Researcher: The target is an extradiol ring-cleavage dioxygenase LigAB LigA subunit domain-containing protein from Chromatiales, or possibly one domain of it: MTRLIELLKRLGADAKLAEVYKRNPQKVMEETGLNKEEMMLLKEGDTKKLKDATGLGSLKKTNIIVKAYDQ

The starting binder is a nanobody, numbered sequentially along its chain: EVQLQASGGGLVQAGGSLRLSCAASGSDFVVITWAWYRQSPGKERELVAKSILDITDYADSVKGRFTISNDAAKNTVDLQMNSLKPEDTAVYYCNARLFTAYGDGVVAHSVWGQGTQVTVSS

Structure prediction before any mutation:
């Protein structure tokens, strides 16, 4: 889950990466090296499941992106 | 197009330290992976350190001595090299895996910096 956690944090912090993700989410997941489980969780976009799997306390879903915000 | 500029090499005594830096410049890109490679005469280029989304990985030969770090806002990556050994003598290269815009989509590709010589004398 480490790569999924770091991707979610970066999507919340990096507007350029978030824009790239919106255009091609599959390519971003592949290039960041997410495993199949991580990709399935992110593609589903269920914030409850993502919180349970990652332990991240603040997740926000905008359009097709789930982002992590500290606090 | 995106270009990488490496700096910080030089000559140092065994046990000493050096800090390499690499900066990416260009328009409309996002760096996903930073890496440092090195090549000694007569050997193949080898991976020294990699940072993907701030997750770091190191060659066994440099673990505990080298630290990769990056600044996403500045598009830079550094390699702090401590406890240097003569075996660390090599030309060091930075590499970035990045996204650039292509039409309505994006393209991922790698870019290489120029080599910088590191020489460690006994």
């Amino acid at each position: 889950m480490t790569r999924l956690i770091e991707l979610l944090k970066r999507l919340g912090a990096d507007a350029k990466l978030a824009e790239v993700y919106k255009r091609n989410p599959q390519k971003v997941m592949e290039e960041t090296g997410l495993n199949k489980e991580e990709m399935m969780l992110l593609k589903e976009g269920d914030t409850k499941k993502l919180k349970d799997a990652t332990g991240l306390g603040s997740l926000k879903k905008t359009n097709i992106i789930v982002k992590a915000y500290d606090q | 197009e995106v270009q990488l500029q490496a700096s910080g090499g030089g000559l140092v005594q065994a046990g000493g330290s050096l800090r390499l830096s690499c900066a990416a410049s260009g328009s409309d890109f996002v760096v996903i992976t930073w890496a440092w490679y090195r090549q000694s005469p007569g050997k193949e280029r080898e991976l020294v350190a990699k940072s993907i989304l701030d997750i770091t990985d190191y060659a066994d030969s440099v673990k505990g001595r080298f630290t990769i770090s990056n600044d996403a806002a500045k598009n830079t990556v550094d390699l702090q090299m401590n406890s240097l050994k003569p075996e660390d003598t090599a030309v060091y290269y930075c590499n970035a895996r990045l996204f650039t815009a292509y039409g309505d989509g994006v393209v991922a590709h790698s870019v290489w910096g120029q080599g910088t010589q590191v020489t460690v004398s006994s």

Every structure and outcome here is computed, and none is measured in an assay.

Is the prediction gain, loss or no change from p.Val31Glu + p.Val106Leu + p.Ala108Arg?

Modeller: A large predicted loss. In the starting binder, Val31 in CDR1 grazes the target's Arg10, while in CDR3 Val106 rests on the target's Val20 and Ala108 on its Glu31. Although the new charges look complementary to those neighbours, the variant has no reliable pose, so the cause is unclear. The starting design remains the current lead.

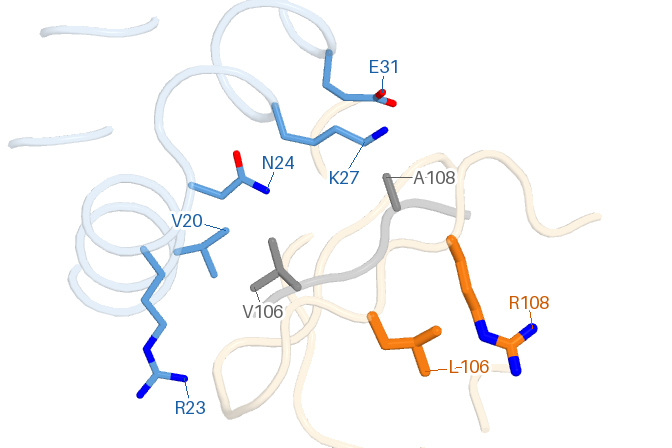
Close-up of p.Val106Leu + p.Ala108Arg near target Val20 and Glu31, with old side chains gray, new ones orange and target residues blue. Each close-up shows one of several predicted models, with close polar atoms joined by dashes; only those that persist from model to model count as bonds in the text.

Researcher: How does p.Val30Arg + p.Ile32Thr + p.Asp104Trp fare against the current lead?

Modeller: It is predicted to fare far worse, with no convincing placement on the target. In CDR1, the lead's Val30 lies against target Lys16 and Leu17, and its Ile32 against target Glu31. Its Asp104 in CDR3 only brushes target Arg23. Arginine beside a lysine could be repelled, and threonine offers less nonpolar surface, but neither effect is isolated.

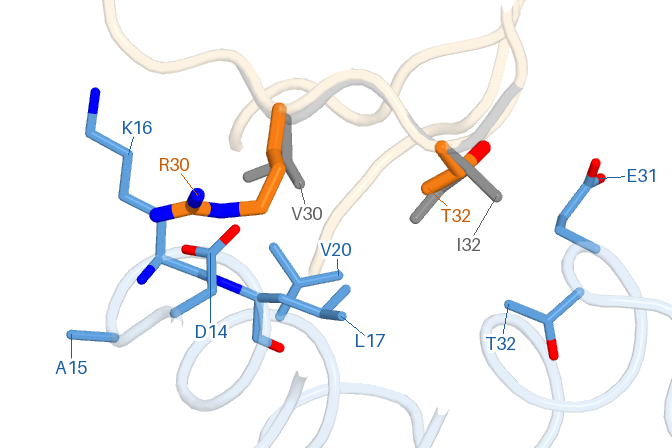
Close-up of p.Val30Arg + p.Ile32Thr, laid onto the earlier design's pose, with target Lys16, Leu17 and Glu31.

Researcher: Is p.Phe29Gln + p.Leu53Thr expected to be a better binder than the current lead?

Modeller: No, it is expected to be a poorer one. The binder's Leu53 in CDR2 nestles among target Glu6, Leu7, Arg10 and Thr32, whereas threonine hardly reaches that patch and loses Leu7. Binder position 29 gives up a faint touch on target Lys16. New contacts elsewhere, including a hydrogen bond from the binder's Ser27 backbone to that lysine, apparently don't compensate.

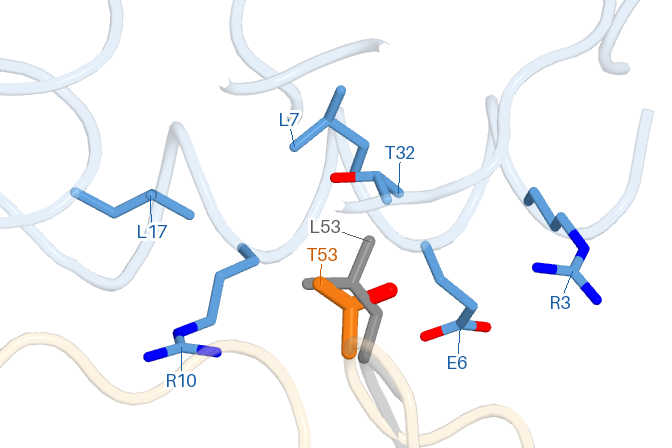
Close-up of p.Leu53Thr with target Glu6, Leu7, Arg10 and Thr32.

Researcher: Is p.Arg97Leu + p.Phe99Tyr a weaker or stronger partner for the target?

Modeller: Much weaker, the prediction suggests, and no dependable pose emerges. In the lead's CDR3, Arg97 forms a salt bridge with target Glu31, despite the like charge of target Lys27 nearby, and Phe99 sits against target Val20, Lys27, Val28 and Glu31. Leucine cannot make that bridge, and tyrosine's hydroxyl may be hard to bury.

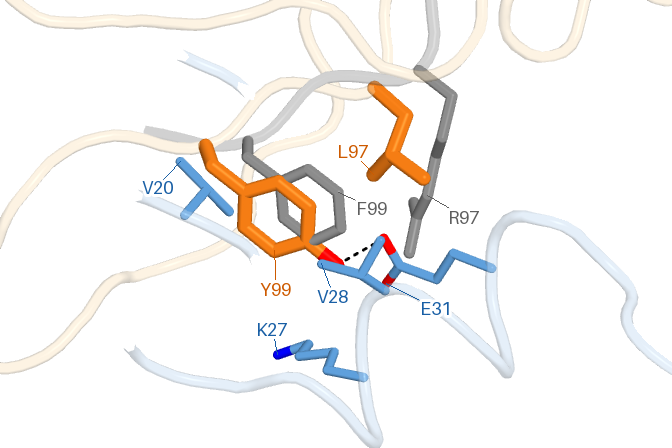
Close-up of p.Arg97Leu + p.Phe99Tyr with target Val20, Lys27, Val28 and Glu31.

Researcher: Gain, loss or no change from p.Asp54Thr + p.Ile55Val?

Modeller: A predicted gain, and this becomes the current lead. In CDR2, the binder's Asp54 puts a negative charge close to target Glu6, while neutral threonine hydrogen-bonds to it. Val55 only skims target Thr2, Arg3 and Glu6, where isoleucine packs. Trading repulsion for a hydrogen bond plausibly outweighs the looser fit, though the substitutions come together.

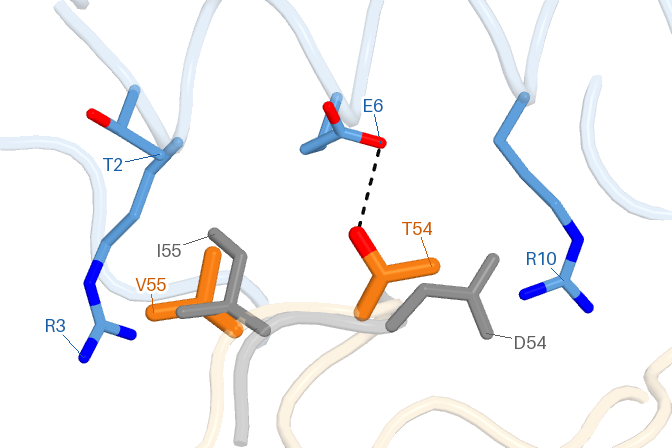
Close-up of p.Asp54Thr + p.Ile55Val with target Thr2, Arg3 and Glu6.

Researcher: How does p.Leu53Tyr + p.Phe99Tyr compare with the current lead?

Modeller: It fares far worse in the prediction, which cannot settle on a pose. This step alters both the binder's Leu53, by target Leu7, and its Phe99, by target Val20 and Val28. Either snug site might reject a larger side chain with a polar tip.

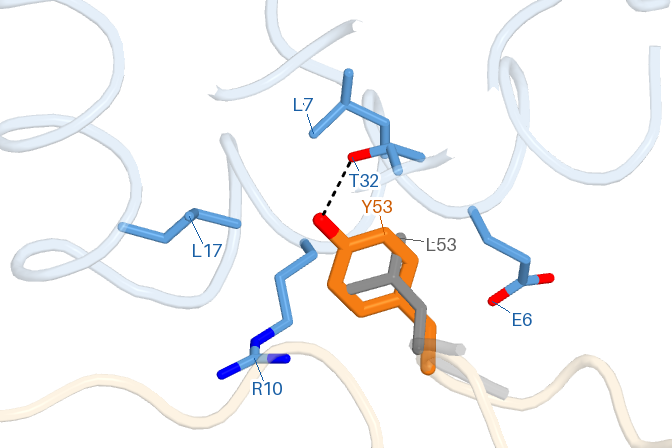
Close-up of p.Leu53Tyr with target Glu6, Leu7, Arg10 and Thr32.

Researcher: Would p.Ile32Asn + p.Arg97Ser make a better binder?

Modeller: No, a far poorer one, as modelled. The lead's Ile32 now rests on target Leu17 and Thr32. Asparagine instead hydrogen-bonds to that threonine and to the backbone of target Glu31. The binder's Ser97 has no lasting contact, so the salt bridge to Glu31 disappears. The new hydrogen bonds seem poor payment for the lost packing and charge pair.

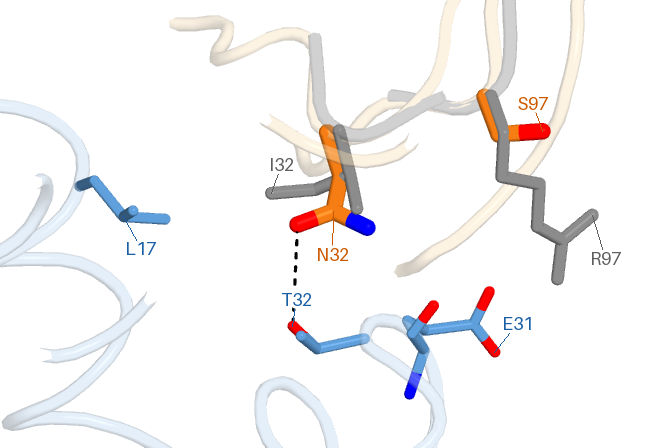
Close-up of p.Ile32Asn + p.Arg97Ser with target Leu17, Glu31 and Thr32.

Researcher: Is p.Val30Asn + p.Val31Leu + p.Thr54Val a weaker or stronger partner?

Modeller: Much weaker, by prediction. Binder position 30 shifts from target Lys16 and Leu17 to Val20. Position 31 keeps the lead's backbone hydrogen bond to target Arg10. Val54 touches target Glu6 but lacks threonine's hydroxyl, so that hydrogen bond goes. This fits a preference for a donor there, without proving it.

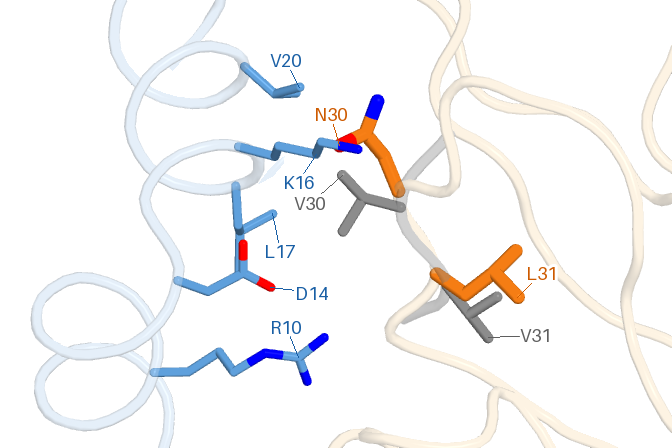
Close-up of p.Val30Asn + p.Val31Leu with target Arg10, Lys16, Leu17 and Val20.

Researcher: Gain, loss or no change from p.Gly105Ser + p.Ala108Leu?

Modeller: A computed gain, so both CDR3 substitutions are carried forward. Binder position 105 loses a marginal contact with target Arg23, while Leu108 lies on target Glu31 as alanine does, perhaps covering more of its carbon stem. The binder's Thr33 gains a hydrogen bond to that glutamate, and its Ile32 gains packing there. Some packing on target Lys16 and Thr32 is lost, so the benefit may come from a general reseating.

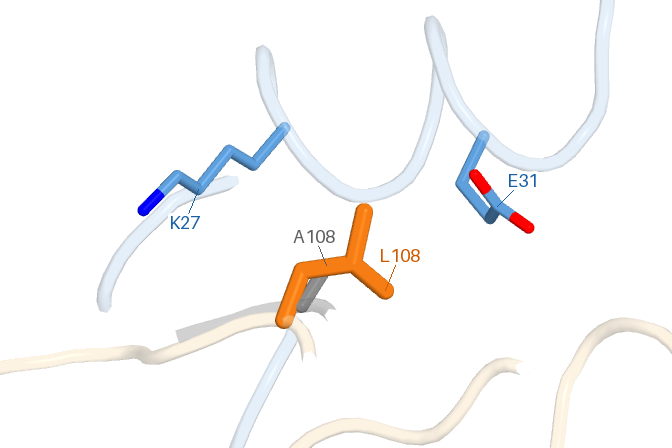
Close-up of p.Ala108Leu with target Lys27 and Glu31.

Researcher: How does p.Val30Ile + p.Val31Arg + p.Val107Thr fare?

Modeller: Far worse than the current lead, in the prediction. Binder position 30 keeps target Leu17 and exchanges Val20 for Lys16. Position 31 retains its backbone bond to target Arg10, and position 107 in CDR3 loses a glancing contact with target Lys27. These shifts don't explain so large a drop, though an arginine near Arg10 may be unwelcome.

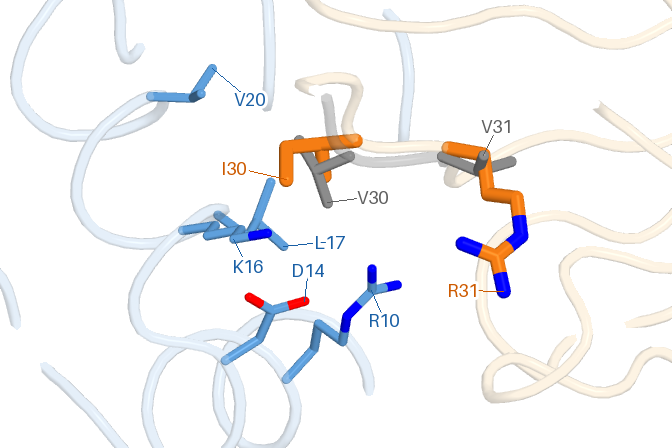
Close-up of p.Val30Ile + p.Val31Arg with target Arg10, Lys16, Leu17 and Val20.

Researcher: Is p.Val31Pro + p.Thr33Asp + p.Phe99Met an improvement on the current lead?

Modeller: No, it is predicted to be a far poorer binder, without a trustworthy pose. Proline could distort the binder backbone that bonds to target Arg10. Aspartate would set a like charge against target Glu31, where the lead's Thr33 hydrogen-bonds, and methionine lacks the flat ring that covers target Val20 and Val28. Any of these could contribute.

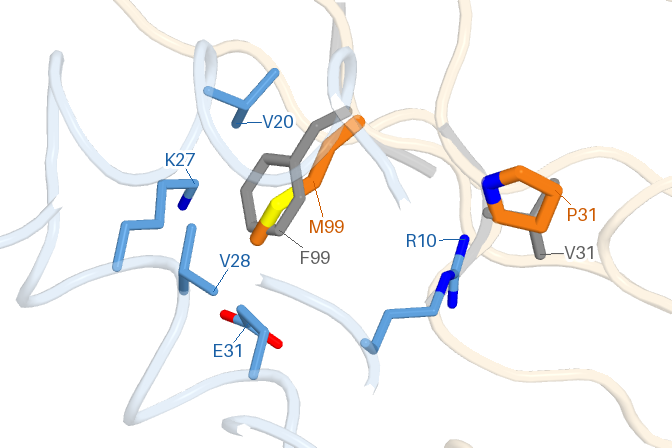
Close-up of p.Val31Pro + p.Phe99Met with target Arg10, Val20 and Val28.

Researcher: Is p.Ile32Asn + p.Leu53Lys a weaker or stronger partner?

Modeller: Much weaker, it appears, and the predicted placement is uncertain. The lead's Ile32 lies against target Leu17 and Glu31, and its Leu53 against target Glu6, Leu7 and Arg10. Both become polar, and although lysine could pair with Glu6, it would also neighbour Arg10. These sites seem to favor nonpolar packing.

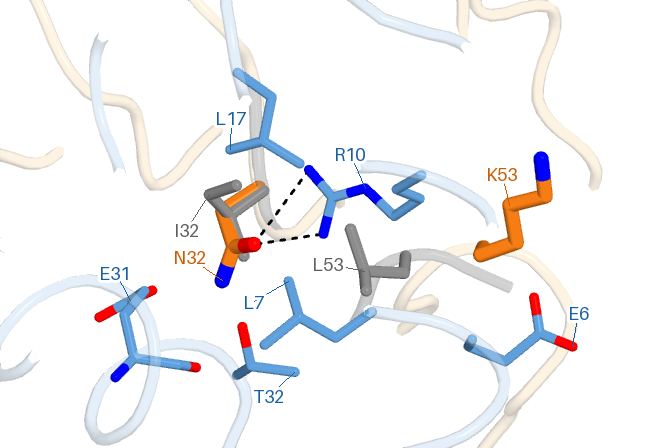
Close-up of p.Ile32Asn + p.Leu53Lys with target Glu6, Leu7, Arg10, Leu17 and Glu31.

Researcher: Gain, loss or no change from p.Ile32Val + p.Ile52Val + p.Ala101Leu?

Modeller: A predicted gain, giving a new current lead. In CDR3, the binder's Ala101 contacts only target Arg23, while leucine extends across Glu19 and Val20 too. The binder's Val32 keeps target Glu31 but lets go of Leu17, and its Val52 in CDR2 stays on target Thr32. Leucine's broader coverage is the likeliest explanation, though the valines may help.

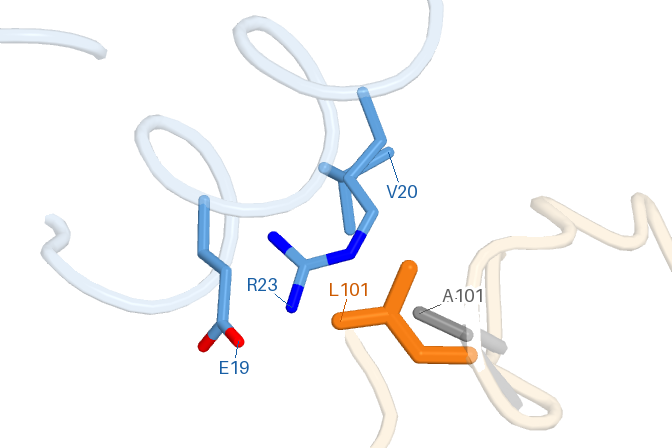
Close-up of p.Ala101Leu with target Glu19, Val20 and Arg23.

Researcher: How does p.Val30Gly + p.Leu53Ile + p.Asp104Gly compare?

Modeller: It is modelled to fare worse. Without a side chain, binder position 30 loses target Lys16 and scarcely meets Leu17. The binder's Ile53 holds target Glu6 and Arg10 but misses Leu7 and Thr32, suggesting that leucine's shape matters as well as its greasiness. Binder position 104 stays at the fringe of target Arg23.

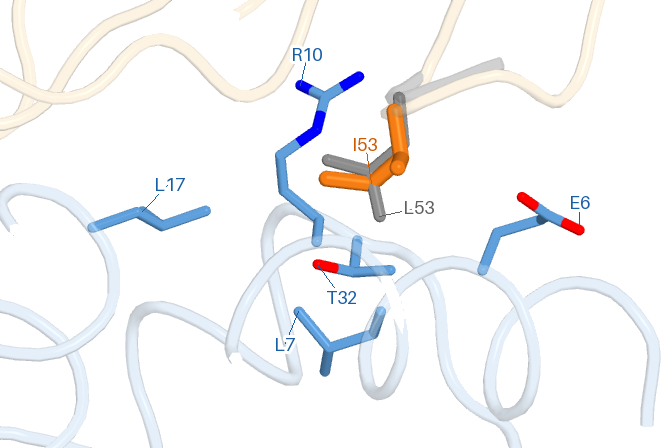
Close-up of p.Leu53Ile with target Glu6, Leu7, Arg10 and Thr32.

Researcher: Is p.Val52Ile + p.Phe99Leu + p.Thr100Val a better binder than the current lead?

Modeller: No, it is predicted to be poorer. The binder's Leu99 keeps target Val20, Lys27 and Val28 but falls short of Glu31. Binder position 52 still meets target Thr32, and position 100 has no stable contact either way. The hydrogen bonds from CDR1 to target Arg10 and Glu31 also vanish, perhaps because losing the ring shifts the binder.

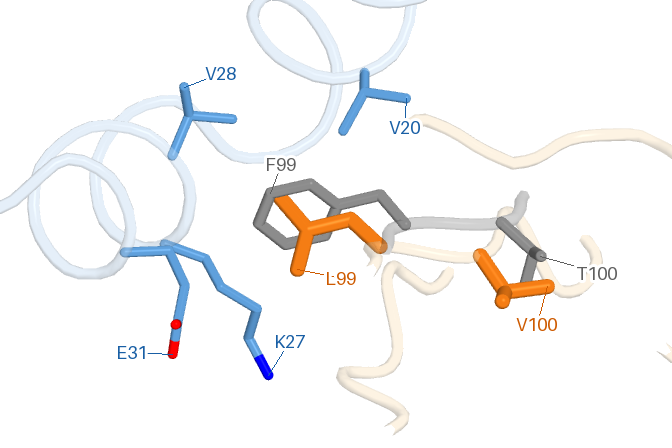
Close-up of p.Phe99Leu + p.Thr100Val with target Val20, Lys27, Val28 and Glu31.

Researcher: Is p.Asp57Glu + p.Leu98Pro + p.Asp104Ser a weaker or stronger partner?

Modeller: Stronger, according to the prediction, so it becomes the current lead. Binder positions 57 in CDR2 and 98 in CDR3 make no persistent contact before or after, and Ser104 grazes target Arg23 just as aspartate does. The binder's Val32 moves from target Glu31 to Leu17. The contacts don't account for the gain, though proline might stiffen CDR3 in a useful shape.

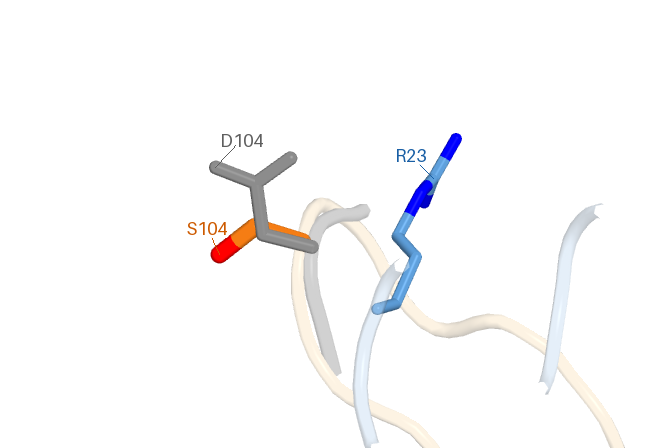
Close-up of p.Asp104Ser with target Arg23.

Researcher: Which design is best overall?

Modeller: That one, which is predicted to bind far better than the start and has a confidently modelled interface. It carries p.Ile32Val + p.Ile52Val + p.Asp54Thr + p.Ile55Val + p.Asp57Glu + p.Leu98Pro + p.Ala101Leu + p.Asp104Ser + p.Gly105Ser + p.Ala108Leu.

Its sequence is: EVQLQASGGGLVQAGGSLRLSCAASGSDFVVVTWAWYRQSPGKERELVAKSVLTVTEYADSVKGRFTISNDAAKNTVDLQMNSLKPEDTAVYYCNARPFTLYGSSVVLHSVWGQGTQVTVSS

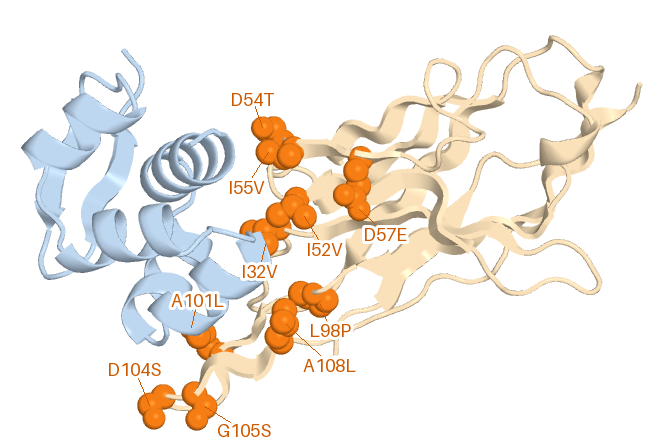
The whole final complex, with the target pale blue, the binder pale orange and side chains that differ from the start as orange spheres.

Researcher: What does this target want from a binder?

Modeller: The predictions favor nonpolar side chains fitted to its mostly helical surface, though every step combines substitutions, so single preferences are inferences. The binder's core appears to be Leu53, by target Leu7, and Phe99, over target Val20 and Val28. Around these, the predictions favor binder valines at 30 and 32 against target Leu17, Leu101 across target Glu19, Val20 and Arg23, and Leu108 on target Glu31.

For polar contacts, they favor the binder's Arg97 and Thr33 engaging target Glu31, and a neutral donor, Thr54, facing target Glu6. The final model also pairs the binder's Asp28 with target Lys16, and binder backbone at Val31, Gly103 and Val106 bonds to target Arg10, Arg23 and Lys27, respectively.

The predictions argue against acidic residues facing the target's Glu6 or Glu31, polar residues at binder positions 30 and 32, and removing the binder's Arg97. Every variant replacing its Val30, Val31, Leu53 or Phe99 is predicted to be worse, even when the replacement is chemically similar.